Researcher: The nanobody covers a largely hydrophobic surface of loops and neighbouring strands on a 4Fe-4S dicluster domain-containing protein from Candidatus Fraserbacteria bacterium.

The target is: MERYPQGDWALVLESHRCKGCELCVESCPRQVLALNERDKVVIVKLEDCIFCGLCELRCPDFAIWLEKPVVLAEVAR

The starting nanobody, numbered sequentially, is: QVQLQESGGGLVQAGDSLRLSCAASGRTSDLAHMGWFRQAPGKEREFVAGIMLLNGYPHYADFVKGRFTISRDNVKNTVYLQMNSLKPEDTAVYYCAASDDYYGPLDEEEYDYWGQGTQVTVSS

Predicted complex (target, then binder):
């Protein structure tokens, strides 16, 4: 599991889950993602990421997602 | 077709706070992001803050850091701009904007729908 922090959020990869379907790569509006030589998702331009969440929405294998900051009100008050 | 209605503007003193609201109506299910821009007389309209509607990720212009907070209420299809520690330089018409694509939430040309604007005036 690889974590790429951006402020209080993070982009997270679990590459062993990736099946190389390319849905996240094709969906990314900023071309932040690519497949490597083993057909696993990698981050190629993190600085362009707008944290839209499309990659997480589209990945059927849960290989990529966004972690939100922890907010006490969301945890259970 | 999306309609945007701003509210919450007004005349305040330096150091005061205001909360702007923008209610979206119409075909809002496809909206990707919403944001706030402002335009002072004789100046170009500039980005203030934006929010990704899927997950709530905020974007801020550098001049805003620490003073303004953008938030959303998905149930009401409403976005808020909490403006604290207001300065006379913040005097402008504030526009709500929305887009149904994900390209550039900081870029004015990426927004498809615009409100009429609400005046914020900060006196010294």
């Amino acid at each position: 599991m690889e974590r790429y922090p951006q402020g209080d959020w993070a982009l997270v990869l679990e590459s062993h889950r990736c099946k190389g379907c390319e849905l996240c790569v094709e969906s990314c509006p900023r071309q932040v993602l690519a497949l490597n030589e083993r057909d696993k998702v990698v981050i190629v331009k993190l600085e362009d990421c707008i944290f839209c969440g499309l990659c997480e929405l589209r990945c059927p294998d849960f290989a990529i997602w966004l972690e939100k900051p922890v907010v006490l009100a969301e945890v259970a008050r | 077709q999306v309609q945007l209605q701003e509210s919450g503007g007004g005349l305040v003193q330096a150091g005061d706070s205001l909360r702007l609201s923008c209610a979206a109506s119409g075909r809002t299910s496809d909206l990707a992001h919403m944001g706030w821009f402002r335009q002072a007389p004789g100046k170009e309209r500039e980005f203030v803050a934006g929010i990704m509607l899927l997950n709530g990720y905020p974007h801020y212009a550098d001049f805003v850091k620490g003073r303004f907070t953008i938030s959303r209420d998905n149930v009401k299809n409403t976005v808020y701009l909490q403006m604290n520690s207001l300065k006379p330089e913040d005097t402008a018409v504030y526009y709500c904007a929305a887009s149904d694509d994900y390209y550039g939430p900081l870029d004015e040309e990426e927004y498809d729908y615009w409100g009429q604007g609400t005046q914020v005036t900060v006196s010294s």

Modeller: Its CDR2 and CDR3 loops lie across target residues including Trp9, Pro29 and Ile50 through Gly53. Every structure and outcome here is computed, not measured.

Researcher: Take the binder substitutions Asn55→Tyr, Tyr102→Trp and Tyr103→Ser. In CDR2, Asn55 touches target Trp9 and hydrogen-bonds to the Phe51 backbone. In CDR3, both tyrosines meet target Pro29, and Tyr102 also meets Cys52 and Leu54.

Modeller: This variant comes out far ahead in the prediction and becomes the baseline. Tyr55 loses the hydrogen bond but spans target Trp9, Gly53, Glu56 and Lys68. Trp102 keeps the same partners, and Ser103's backbone hydrogen-bonds to target Arg30. Binder Met52 gains Ile50, and binder Arg72 no longer sits near the like-charged Lys68. Broader aromatic packing probably helps, though no substitution is isolated.

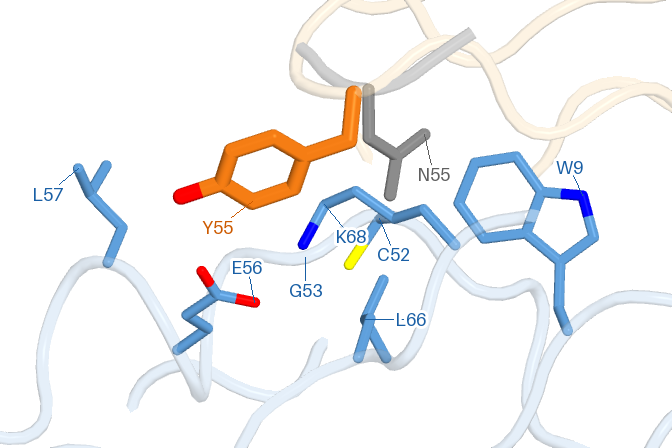
Asn55→Tyr near target Trp9, Gly53, Glu56 and Lys68, with the old side chain gray, the new one orange and target residues blue. Here and below, any dashes link polar atoms that lie close in one sampled model; the text follows the consensus of the predictions, so the two can differ.

Researcher: What about Gly56→Asp, Tyr57→Phe and Trp102→Tyr? Gly56 grazes target Trp9, Tyr57 rests on Trp9 and Phe51, and Trp102 covers Pro29, Cys52 and Leu54.

Modeller: It scores far below the baseline. All three keep their partners, so the contacts don't explain it. The loop may need glycine's flexibility, or the smaller ring at 102 may bury less surface.

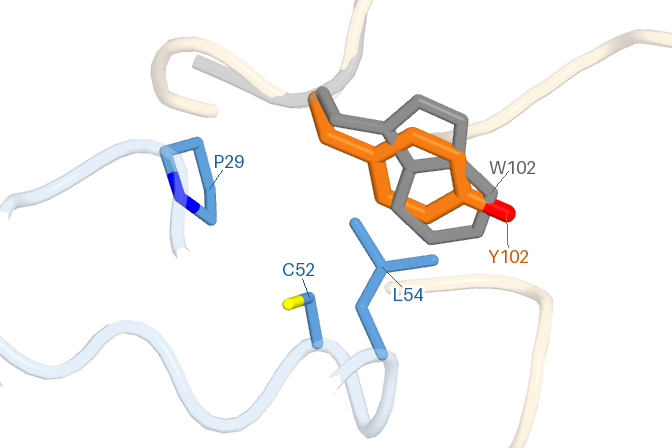
Trp102→Tyr beside target Pro29, Cys52 and Leu54.

Researcher: And Met52→Lys, Tyr55→His and Tyr57→Thr? Met52 lies against target Ile50 and Cys52, and both tyrosines against Trp9.

Modeller: That comes out far behind in the prediction, with no reliable placement. Adding charge at a nonpolar contact while shrinking two aromatics plausibly undermines the packing.

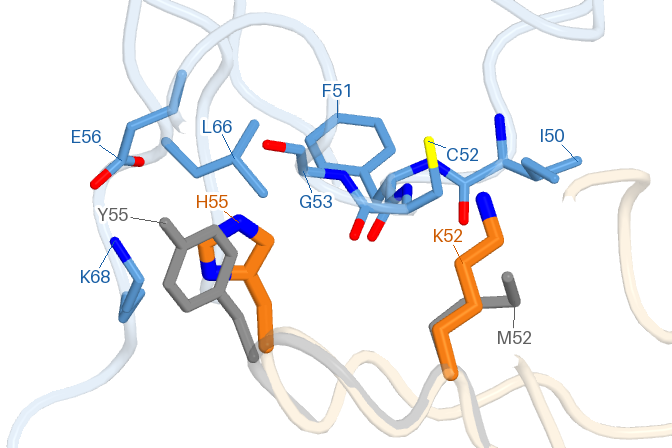
Tyr55→His and Met52→Lys, laid onto the baseline pose, near target Ile50, Cys52 and Gly53.

Researcher: Consider Tyr57→Phe, Ser103→Lys and Asp112→Tyr. Tyr57 touches target Trp9 and Phe51, Ser103 bonds to Arg30 through its backbone, and CDR3's Asp112 has no stable partner.

Modeller: This scores above the baseline and replaces it. Phe57 adds target Gln6, Lys103 keeps the backbone bond, and Tyr112 makes no lasting contact. A ring without its hydroxyl may settle better here, but Phe57 also appeared in a losing variant, and the credit can't be divided.

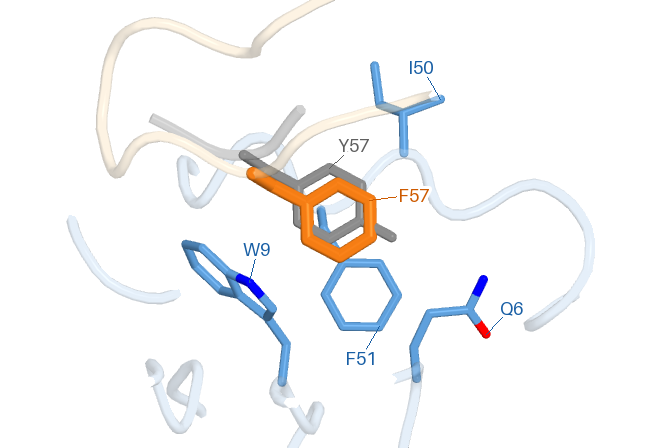
Tyr57→Phe among target Gln6, Trp9, Ile50 and Phe51.

Researcher: How do Tyr55→Glu, Gly56→Trp and Gly104→Ile fare? Tyr55 spans target Trp9, Gly53, Glu56 and Lys68, while the glycines brush Trp9 and Ile50, respectively.

Modeller: They land far below the baseline, without a trustworthy pose. Glutamate may be repelled by target Glu56, and bulk replacing glycine may distort either loop.

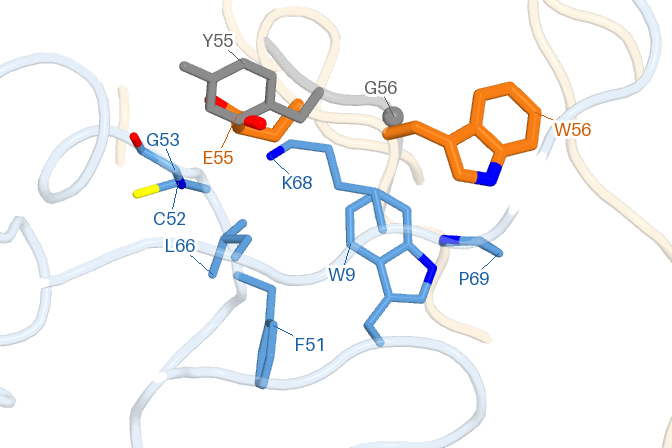
Tyr55→Glu and Gly56→Trp, laid onto the baseline pose, near target Trp9, Gly53 and Lys68.

Researcher: Suppose we take Met52→Asp, Leu54→Tyr and Tyr55→Thr. Met52 meets target Ile50 and Cys52, binder Leu54 meets target Gly53, Leu54 and Leu57, and Tyr55 reaches from Trp9 to Lys68.

Modeller: In the prediction, that falls far behind. Asp52 and Tyr54 only skim the target. Thr55 touches Trp9, Cys52 and Leu66 and bonds to the Phe51 backbone, while binder Phe57 loses Gln6 and Trp102 loses Pro29. The hydrogen bond apparently cannot offset the lost hydrophobic packing.

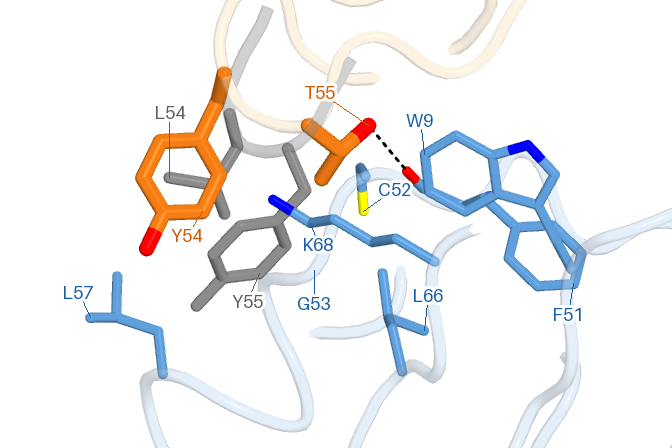
Tyr55→Thr and Leu54→Tyr near target Trp9, Phe51, Cys52 and Leu57.

Researcher: What of Leu54→Phe, Tyr55→Asp and Lys103→Arg? The leucine sits against the target's helical leucines, Tyr55 against Trp9 and Glu56, and Lys103's backbone bonds to Arg30.

Modeller: The variant scores far below the baseline, and its binding position is unresolved. Phenylalanine may fit leucine's space poorly, and aspartate swaps a broad ring for a charge.

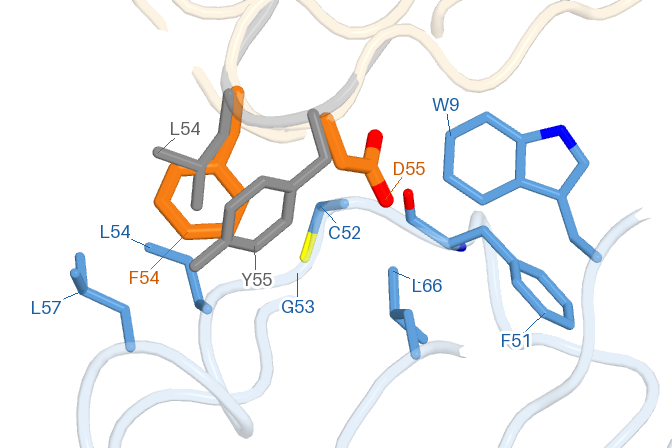
Tyr55→Asp and Leu54→Phe, laid onto the baseline pose, near target Trp9, Leu54 and Leu57.

Researcher: Take Phe57→Tyr, Trp102→Tyr and Lys103→Tyr. Phe57 contacts target Gln6, Trp9 and Phe51, Trp102 covers Pro29, Cys52 and Leu54, and Lys103 bonds to Arg30.

Modeller: These come out behind in the prediction. Tyr57 loses Gln6, Tyr102 keeps its partners, and Tyr103 trades the Arg30 bond for packing against Pro29. Binder Tyr55 gains Leu66, which seemingly doesn't cover the losses.

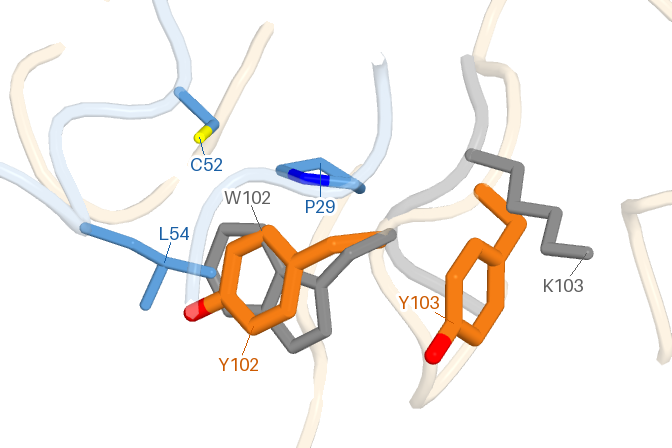
Trp102→Tyr and Lys103→Tyr beside target Pro29, Cys52 and Leu54.

Researcher: How about Leu54→Ile, Tyr55→Thr and Gly56→Ser? The leucine touches target Gly53, Leu54 and Leu57, Tyr55 extends from Trp9 to Lys68, and Gly56 grazes Trp9.

Modeller: The result is far below the baseline. Ile54 makes only glancing contact, and Ser56 still just brushes Trp9. Thr55 meets Trp9 and Leu66 and bonds to the Phe51 backbone, but misses Gly53, Glu56 and Lys68. Binder Phe57 loses Gln6. Side chains branching near the backbone may lack the reach needed here.

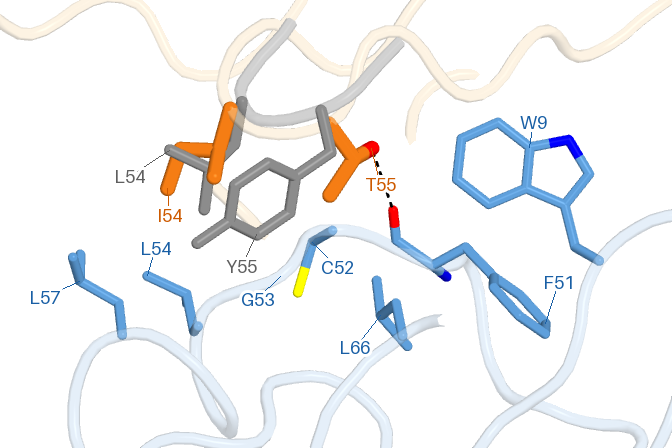
Tyr55→Thr and Leu54→Ile near target Trp9, Phe51, Leu54 and Leu57.

Researcher: And Leu53→Val, Tyr55→Phe and Phe57→Arg? CDR2's Leu53 has no regular target contact, while both rings rest on target Trp9, Phe57 also on Gln6 and Phe51.

Modeller: The prediction puts that far behind. Val53 stays out of steady contact, Phe55 keeps tyrosine's partners, and Arg57 hydrogen-bonds to Gln6 while touching Trp9 and Phe51. The contacts show no clear loss, though partly burying a charge could be costly.

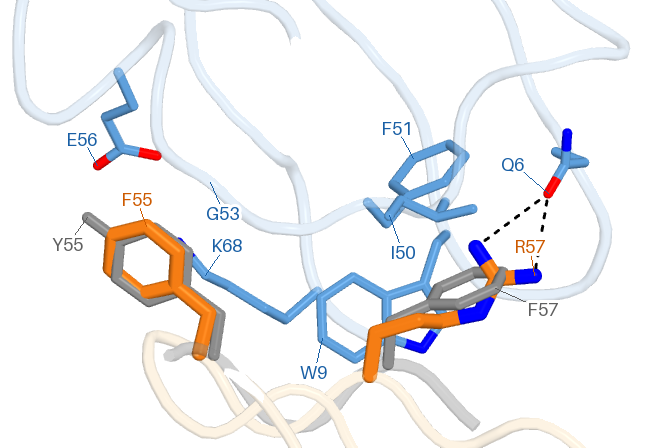
Tyr55→Phe and Phe57→Arg near target Gln6, Trp9 and Phe51.

Researcher: What happens with Tyr55→Asn, His59→Leu and Gly104→Leu? Tyr55 covers target Trp9 and Gly53, CDR2's His59 lies on Ile50 and bonds to its backbone, and Gly104 brushes Ile50.

Modeller: It scores far below the baseline, with no dependable pose. Leucine's side chain cannot make histidine's hydrogen bond, and bulk at 104 may crowd Ile50. The starting design has a pose with Asn55, so that reversion is probably not the whole cause.

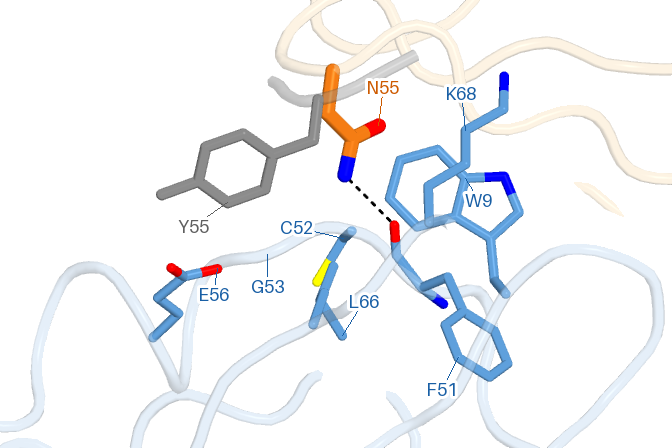
Tyr55→Asn near target Trp9, Phe51, Gly53 and Lys68.

Researcher: Consider Met52→Phe, Tyr55→Phe and Phe57→Arg. Met52 touches target Ile50 and Cys52, and the two rings share Trp9.

Modeller: This comes out far behind in the prediction. Both new phenylalanines keep the old partners, and Arg57 again bonds to Gln6. However, binder Leu54 loses target Leu54, and CDR3's Pro105 loses Ile50. A rigid ring at 52 may push its neighbours away, and arginine remains suspect.

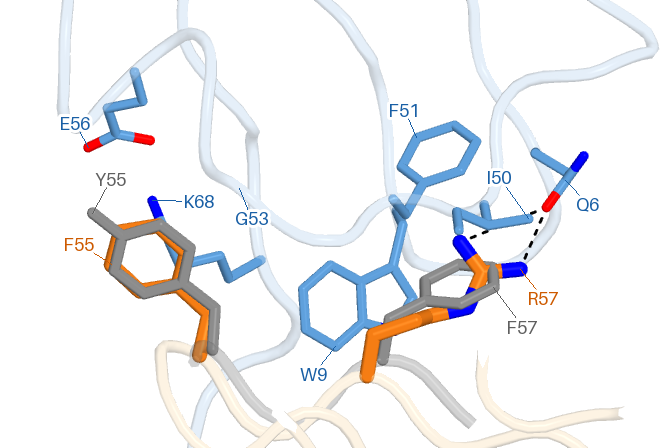
Tyr55→Phe and Phe57→Arg beside target Gln6, Trp9, Ile50 and Phe51.

Researcher: What about Leu54→Met, Tyr55→Val and Pro105→Asp? The leucine meets both helical target leucines, Tyr55 spans Trp9 to Lys68, and Pro105 rests on Ile50.

Modeller: Together they score far below the baseline. Met54 loses target Leu54, Asp105 has no stable contact, and binder Phe57 loses Gln6. Val55 touches Trp9, Cys52 and Leu66, with a backbone bond to Lys68. Thinner packing in both loops is the likely cost.

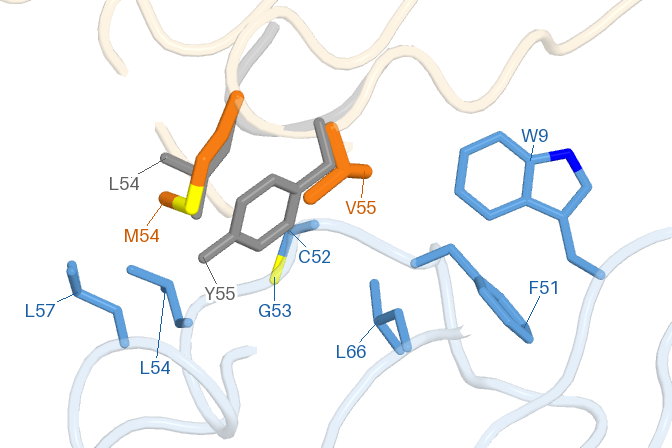
Tyr55→Val and Leu54→Met near target Trp9, Cys52, Leu54 and Leu57.

Researcher: Suppose Met52→Phe, Tyr55→Arg and Phe57→Trp. Met52 contacts target Ile50 and Cys52, Tyr55 reaches Lys68, and Phe57 sits against Gln6, Trp9 and Phe51.

Modeller: Far behind in the prediction, this variant has no convincing placement. Larger groups may overcrowd the site, and arginine could repel target Lys68.

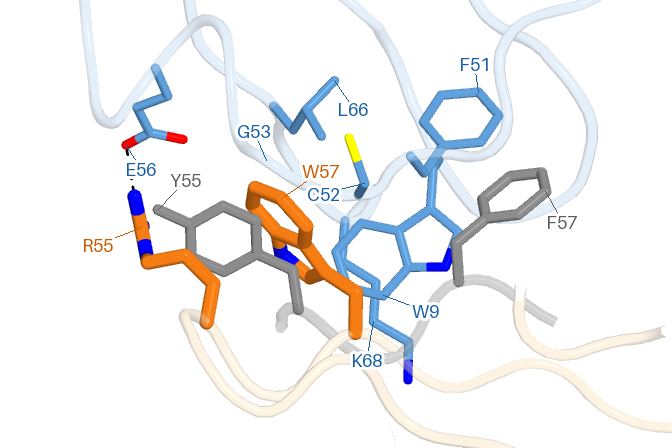
Tyr55→Arg and Phe57→Trp, laid onto the baseline pose, near target Trp9, Phe51 and Lys68.

Researcher: And Tyr55→Phe, Phe57→Tyr and Pro58→Leu? All three CDR2 residues touch target Trp9, and Phe57 also reaches Gln6 and Phe51.

Modeller: It scores below the baseline. Phe55 adds Leu66, but Tyr57 loses Gln6, Leu58 has no steady partner, and binder Leu54 loses target Leu54. Proline may help shape the loop around Trp9.

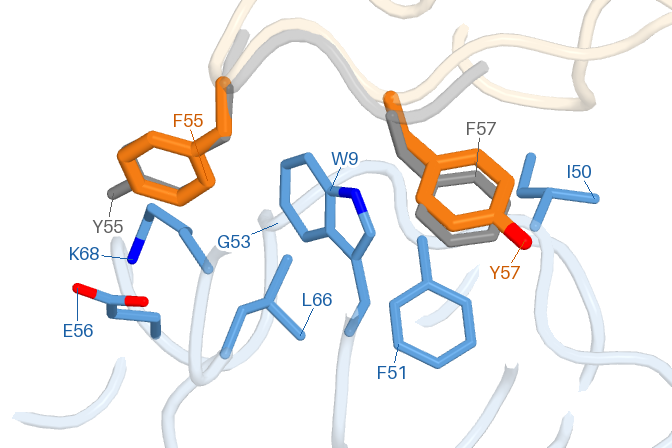
Tyr55→Phe and Phe57→Tyr near target Trp9, Phe51 and Leu66.

Researcher: How do Leu54→Ile, Gly56→Ile and Phe57→Tyr fare? The leucine touches the target's helix, Gly56 grazes Trp9, and Phe57 meets Gln6, Trp9 and Phe51.

Modeller: They come out far behind in the prediction, without a reliable pose. Tyr57 is compatible with a pose elsewhere, so the isoleucines, which may strain the loop, are likelier causes.

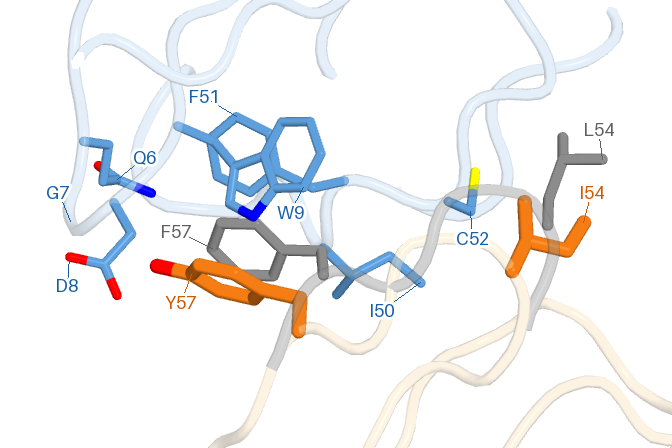
Phe57→Tyr and Leu54→Ile, laid onto the baseline pose, near target Gln6, Trp9 and Phe51.

Researcher: Which design is best overall?

Modeller: The one carrying Asn55→Tyr, Tyr57→Phe, Tyr102→Trp, Tyr103→Lys and Asp112→Tyr. It scores far above the start, with moderate confidence in its predicted interface.

Its sequence is: QVQLQESGGGLVQAGDSLRLSCAASGRTSDLAHMGWFRQAPGKEREFVAGIMLLYGFPHYADFVKGRFTISRDNVKNTVYLQMNSLKPEDTAVYYCAASDDWKGPLDEEEYYYWGQGTQVTVSS

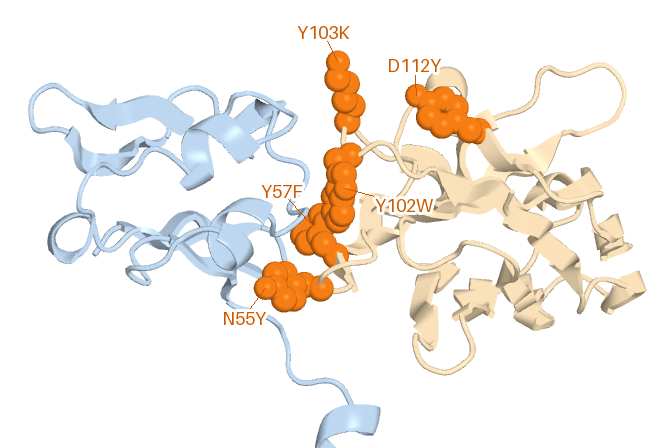
The final complex, with the target pale blue, the binder pale orange and side chains differing from the start as orange spheres.

Researcher: What does this target want from a binder?

Modeller: The predictions favor close hydrophobic packing, though substitutions always come in groups, so individual preferences are inferred. In CDR2, that means aromatic Tyr55 and Phe57, with Pro58, around target Trp9, flexible Met52 against Ile50 and Cys52, Leu54 against the target's helical leucines, and His59 bonding to the Ile50 backbone. In CDR3, it means a broad Trp102 ring over Pro29, Cys52 and Leu54, Pro105 against Ile50, and a backbone bond from position 103 to Arg30. They favor keeping the binder's glycines at 56 and 104, and avoiding charges at 52, 55, 57 and 105, smaller side chains at 55, and reshaping position 54.